Interviewer: An arginine on a helix of the target, a Bacillota acylphosphatase, has three of our nanobody's side chains gathered around it. I number both chains sequentially, without an antibody scheme.

The target is: MMERYLIKVLGRVQGVGFRYFAQSLAGTYSITGTVKNCEDATVRIEAQGEEKNLNKFLAEIRKGNRFVKVEDIVAKKIPTADNEKSFKIVY

The starting nanobody is: QVQLVESGGGLVQAGGSLRLSCAASGNTSISYYMAWFRRAPGKEREFVAAIDWLEGSTYYTDSVKGRFTISRDHAKNTVSLQMNSLRPEDTAVYYCARIRYGRNPTRPENADYWGQGTRVTVSA

Computed backbone of the complex, before any changes:
Amino acid sequence: MMERYLIKVLGRVQGVGFRYFAQSLAGTYSITGTVKNCEDATVRIEAQGEEKNLNKFLAEIRKGNRFVKVEDIVAKKIPTADNEKSFKIVY
Amino acid sequence: QVQLVESGGGLVQAGGSLRLSCAASGNTSISYYMAWFRRAPGKEREFVAAIDWLEGSTYYTDSVKGRFTISRDHAKNTVSLQMNSLRPEDTAVYYCARIRYGRNPTRPENADYWGQGTRVTVSA
């Protein structure tokens, strides 16, 4: 079943290549949506995909990498988008 | 504010089964473990089982492996503990807890939130 989430990622997540990290993971797990740096130092993601793929995507986001340090993820279910084909970085 | 409420405790004969439930409210984080601990009379809280809320990986203390199963339901925002083949030594107050991801969920001092507990009594 396709689901969509509005996600806020907290931690050391701006200025560390996070948005490109998220975009790469979205490709791996067939996630469409957007990722944006927010003025409050958090990152906002809208992510759409099959539920189990969304869980894997978010688990990898939480794991981070050498530079990305995720402290928390907050998520809220939102309506799905029709005909979304990509995962885009938004400014 | 996160609230955890346990239910499903009661009196059962040895060999029987009970299913505990823990309902969480006030929480929008998805980056944590949910765990069950228990306290027998005169003893400290001890770890029983934990589940990574997001990933679903499970952990059990040795004495309950094969008898107890922890599970989660994302839609209902609940975690459950199915307890089979109960023994008198399983008698305790059972507590639901939430532990921040990155901390060892088997240690009670790492829990951020606790429920009030539900009593389980297993008679011979």
């Amino acid at each position: 079943m396709m689901e969509r989430y509005l996600i806020k990622v907290l931690g050391r997540v701006q200025g560390v290549g996070f948005r490109y990290f998220a975009q790469s993971l979205a490709g791996t797990y067939s996630i469409t949506g957007t990722v944006k740096n927010c003025e409050d130092a958090t990152v906002r993601i809208e992510a759409q995909g099959e539920e189990k793929n969304l869980n894997k995507f978010l688990a990898e986001i939480r794991k981070g990498n050498r530079f990305v340090k995720v402290e928390d993820i907050v998520a809220k279910k939102i309506p799905t988008a029709d005909n979304e084909k990509s995962f885009k970085i938004v400014y | 504010q996160v609230q955890l409420v346990e239910s499903g405790g009661g009196l059962v004969q040895a060999g029987g089964s009970l299913r505990l439930s823990c309902a969480a409210s006030g929480n929008t984080s998805i980056s944590y473990y949910m765990a069950w601990f228990r306290r027998a009379p005169g003893k400290e809280r001890e770890f029983v089982a934990a589940i990574d809320w997001l990933e679903g990986s499970t952990y059990y203390t040795d004495s309950v492996k094969g008898r107890f199963t922890i599970s989660r339901d994302h839609a209902k925002n609940t975690v459950s503990l199915q307890m089979n083949s109960l023994r008198p030594e399983d008698t305790a107050v059972y507590y639901c807890a939430r532990i921040r991801y990155g901390r060892n969920p088997t240690r009670p001092e790492n829990a951020d939130y606790w429920g009030q507990g539900t009593r389980v009594t297993v008679s011979a």

How do they meet?

Designer: All structures and binding outcomes here are computational estimates, and none has been measured. That arginine is target R62. Binder D52 in CDR2 forms a salt bridge with it, while L54 in CDR2 and Y101 in CDR3 rest against it. In CDR1, binder T28 and I30 make backbone hydrogen bonds with A75 and I73 on a target strand, and S29 hydrogen-bonds to target D72.

Interviewer: Each mutant is compared with the parent sequence, the best design so far. Y101A removes the ring lying against target R62. Is weaker binding predicted?

Designer: Yes, weaker binding is predicted. No reliable pose emerges, but alanine is probably too short to cover the arginine as the ring does.

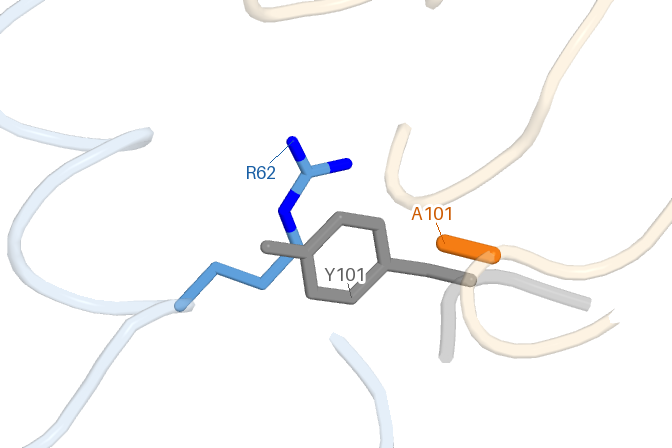
Y101A beside target R62, with the old side chain gray, the new one orange and the target blue. Here and below, any dashes link polar atoms that lie close in one sampled model; the text follows the consensus of the predictions, so the two can differ.

Interviewer: Binder T28 holds target A75 through its backbone. Does T28F improve predicted binding?

Designer: No, it is predicted to bind worse. The backbone bond survives, so the contacts don't explain the loss.

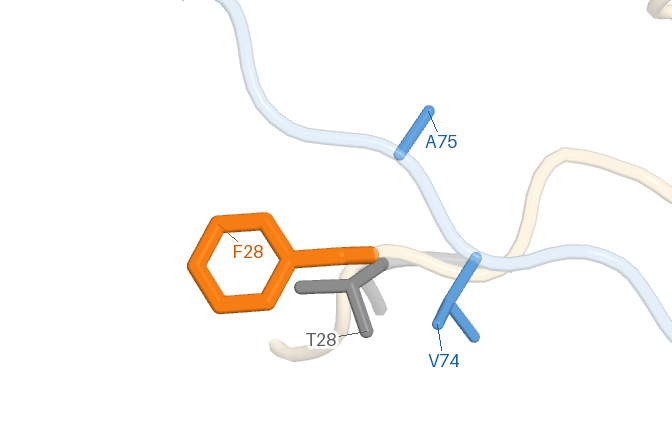
T28F with target V74 and A75.

Interviewer: Binder L54 sits against L58, A59 and R62 on the target helix. Does L54I help or hurt?

Designer: It helps predicted binding and joins the parent sequence. Isoleucine touches the same three residues. It is similarly hydrophobic but branches nearer the backbone, which may fit this helix surface better.

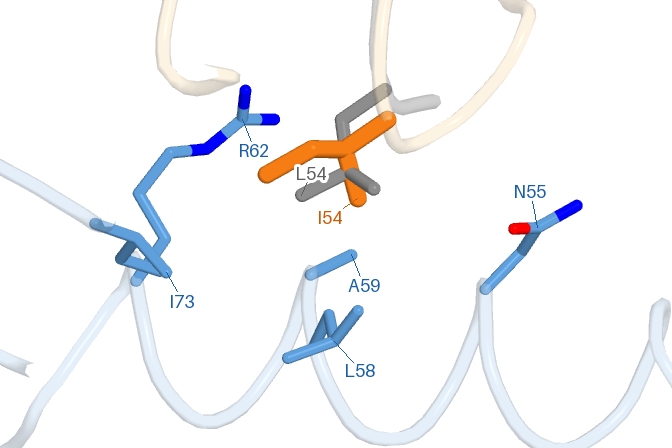
L54I with target N55, L58, A59, R62 and I73.

Interviewer: Binder S31 only grazes target R62, D72 and I73. Up, down or flat for S31T?

Designer: Predicted binding goes far down, with no trustworthy pose. Perhaps there is little room for an extra methyl where the target's helix and strand meet.

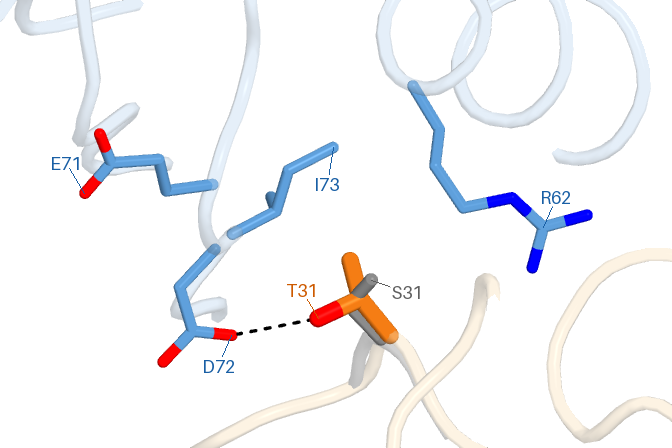
S31T with target R62, E71, D72 and I73.

Interviewer: Binder Y32, also in CDR1, brushes target R62. What's the outcome of Y32H?

Designer: A large predicted reduction, and the binder's placement becomes uncertain. So faint a contact hardly explains that, though the tyrosine might support the binder's own loops.

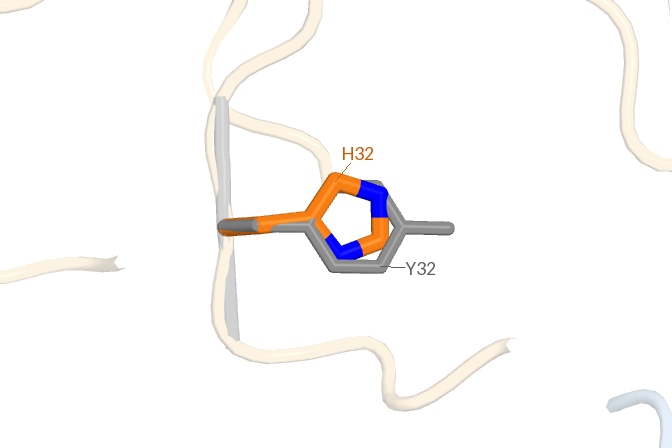
Y32H, with the old binder laid onto the new pose and no target residue near enough to draw.

Interviewer: Binder S29 hydrogen-bonds to target D72. Is S29T expected to bind less well?

Designer: Yes, much weaker binding is expected, without a dependable pose. Threonine keeps the hydroxyl, but its branch may turn that group away from the aspartate or disturb the loop.

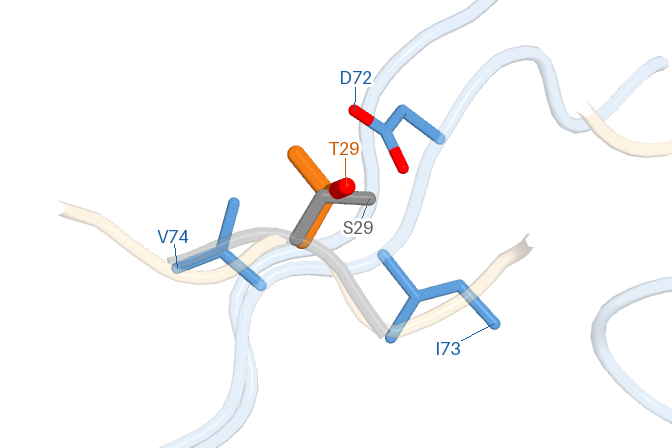
S29T with target D72, I73 and V74.

Interviewer: In T28W+E55D, the old threonine bonds to target A75's backbone, and the old CDR2 glutamate leans on target A59. Is this mutant predicted to bind better?

Designer: Yes, predicted binding goes up, and both edits enter the parent sequence. W28 keeps the backbone bond, and D55 forms a salt bridge with target R62. That charge pairing may contribute, but neither edit can be credited separately.

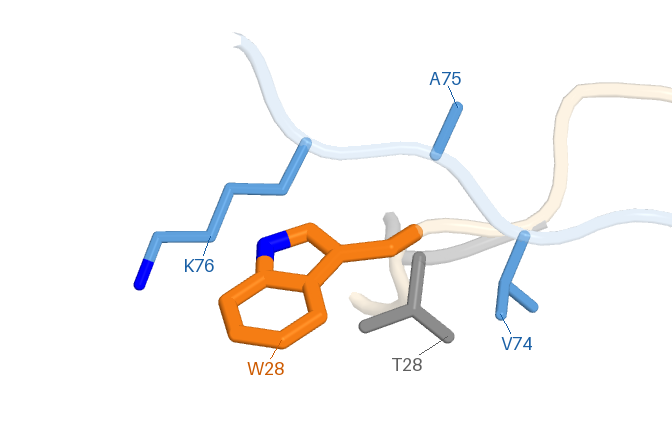
T28W with target V74, A75 and K76.

Interviewer: Y32D+Y101W replaces two binder tyrosines, the first skimming target R62 and the second lying against it. Help or hurt?

Designer: It hurts predicted binding badly, and the new contacts can't be trusted. The cause could be trading a ring for a charge at 32, adding bulk at 101, or both.

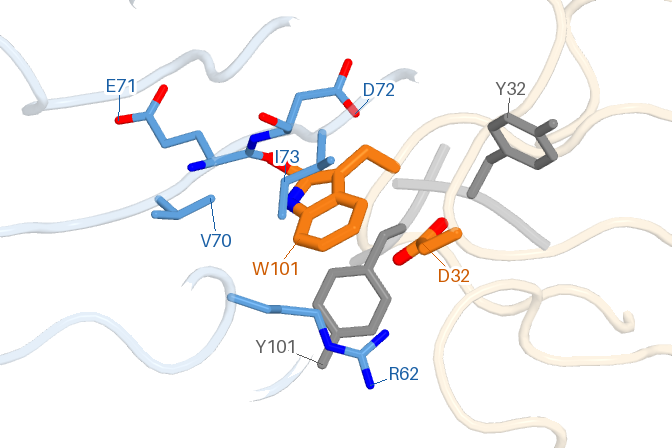
Y32D+Y101W with target R62 and V70 through I73, the old binder laid onto the new pose.

Interviewer: S29T+D52T alters the binder's hydrogen-bond partner for target D72 and a salt-bridge partner for target R62. Up, down or flat?

Designer: Sharply down in the prediction, with no settled pose. S29T is already damaging alone in an earlier parent sequence, so the cost of removing D52's charge remains unclear.

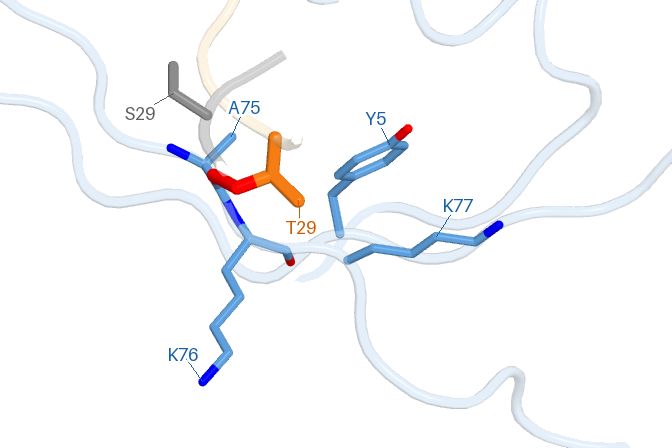
S29T with target Y5, A75, K76 and K77, the old binder laid onto the new pose.

Interviewer: Back to binder Y101, resting on target R62. What comes of Y101S?

Designer: A large reduction in computed binding, even though serine hydrogen-bonds to R62. Together with the alanine mutant, this suggests that a small side chain, even a polar one, cannot replace the ring's broad contact.

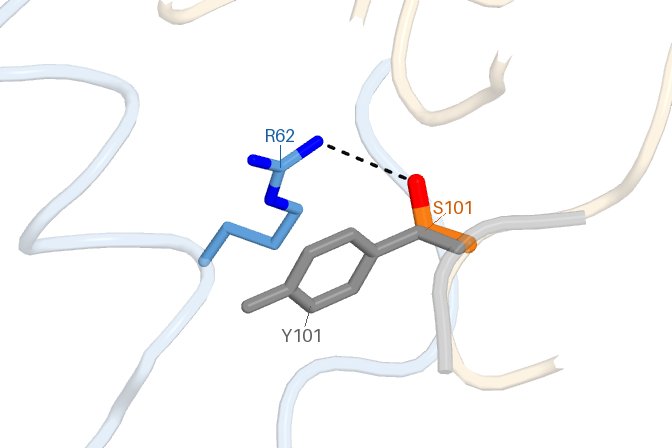
Y101S with target R62.

Interviewer: Binder S31 lightly touches target R62, D72 and I73, and Y32 just reaches R62. Is weaker binding expected from S31D+Y32W?

Designer: Yes, far weaker binding is predicted, and the pose is unresolved. Target D72 might repel the new aspartate, or either larger side chain might crowd the loop.

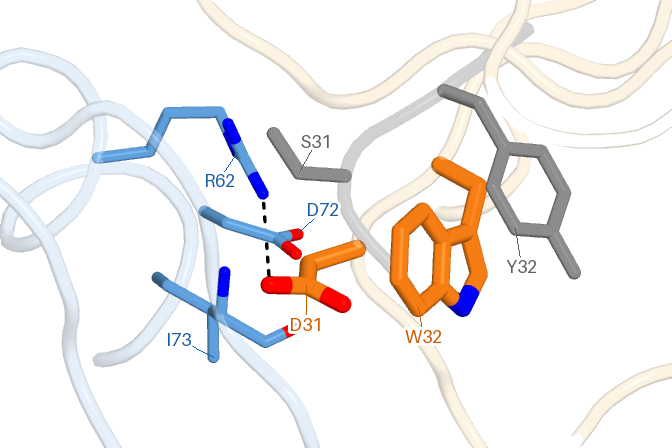
S31D+Y32W with target R62, D72 and I73.

Interviewer: Binder W28 has the backbone bond to target A75, while I54 now contacts target N55 as well as L58, A59 and R62. Does W28I+I54L improve computed binding?

Designer: No, it is predicted to bind far worse, with no reliable placement. Restoring leucine undoes a favorable edit, but losing the tryptophan may matter too.

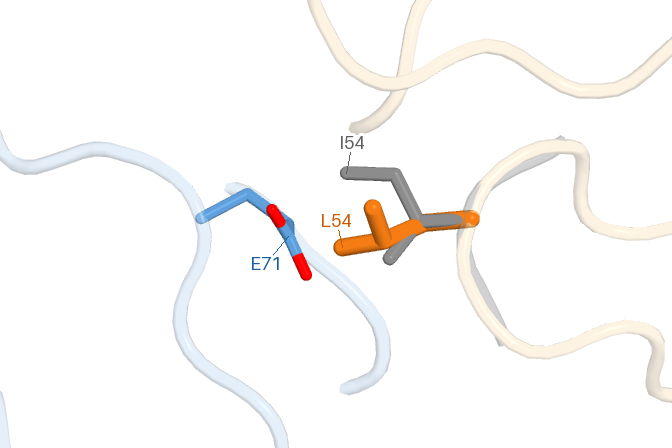
I54L with target E71, the old binder laid onto the new pose.

Interviewer: W28M+S31K changes that same partner of target A75, plus the serine grazing target R62, D72 and I73. Does it help or hurt?

Designer: It hurts modelled binding greatly and leaves the contacts uncertain. Lysine could bring unwelcome bulk and positive charge near R62, although methionine's share is unknown.

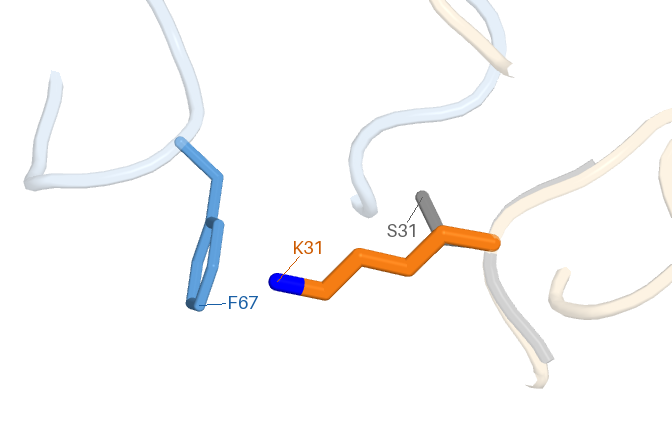
S31K with target F67, the old binder laid onto the new pose.

Interviewer: W28D+S29R edits the binder residues bonded to target A75 and D72. Up, down or flat?

Designer: Far down, as predicted binding goes, and no convincing pose appears. Arginine could in principle pair with D72, but may be too long for a spot that suits serine. The aspartate at 28 could also be responsible.

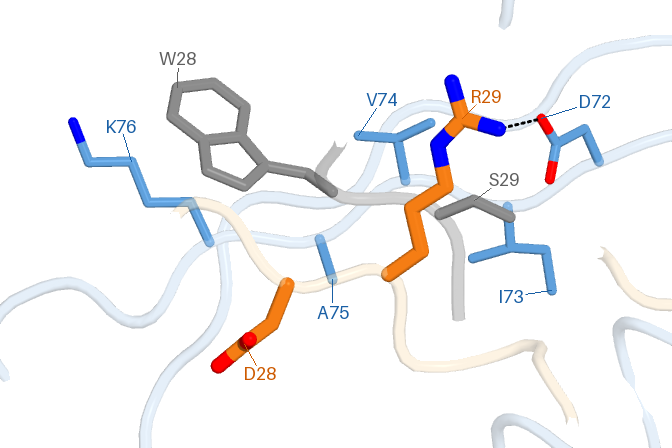
W28D+S29R with target D72 through K76.

Interviewer: Binder D55 has a salt bridge with target R62. What's the outcome of D55T?

Designer: A predicted improvement, so T55 joins the parent sequence. Threonine gives up the bridge and only brushes target A59 and R62, so the contacts don't account for the gain. With binder D52 already pairing with R62, a second acid may not repay the cost of shedding its water.

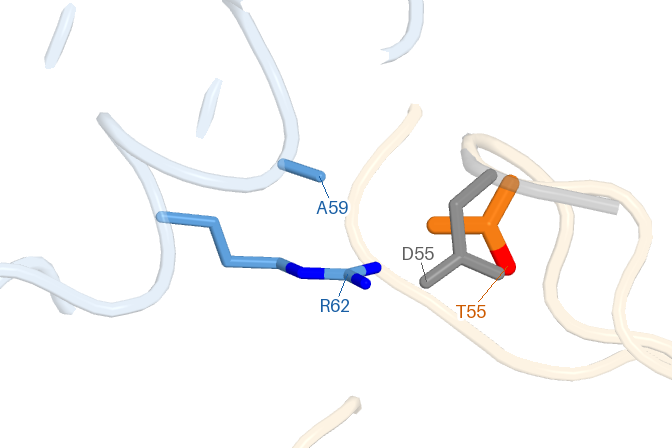
D55T with target A59 and R62.

Interviewer: Given those light contacts with target A59 and R62, is T55E expected to bind less well?

Designer: Yes, weaker binding is expected. Glutamate settles against A59 again, yet both acids rank below threonine, suggesting that this position prefers a small, neutral side chain.

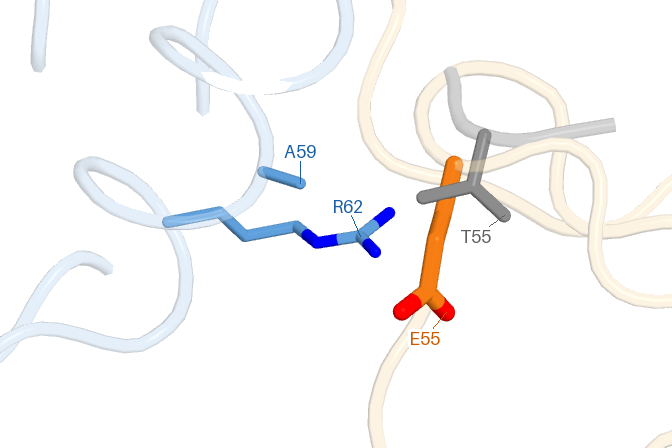
T55E with target A59 and R62.

Interviewer: Which design comes out best overall?

Designer: The one carrying T28W+L54I+E55T. Its predicted binding is far better than the start's, and its interface is modelled with confidence, with binder W28 also lying against target K76.

Its sequence is: QVQLVESGGGLVQAGGSLRLSCAASGNWSISYYMAWFRRAPGKEREFVAAIDWITGSTYYTDSVKGRFTISRDHAKNTVSLQMNSLRPEDTAVYYCARIRYGRNPTRPENADYWGQGTRVTVSA

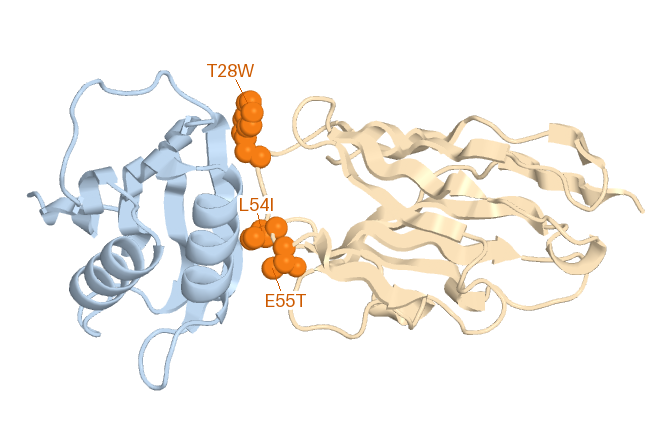
The whole final complex, with the target pale blue, the binder pale orange and the side chains changed by T28W+L54I+E55T as orange spheres.

Interviewer: So what does this target want from a binder?

Designer: Along the target strand, the predictions favor backbone pairing from binder 28 and 30 to A75 and I73, with I30's side chain against both, and serine at 29 for target D72. Tryptophan at 28 is in the best design, but phenylalanine's loss shows that a ring alone isn't enough.

On the helix, they favor isoleucine at binder 54 across target N55, L58, A59 and R62, tyrosine at 101 against R62, and neutral threonine at 55. Binder D52 supplies the salt bridge, though it is never edited alone.

They argue against acids at 55, small residues at 101, enlarging the serines at 29 and 31 by even a methyl, and replacing Y32, however slight its contact looks.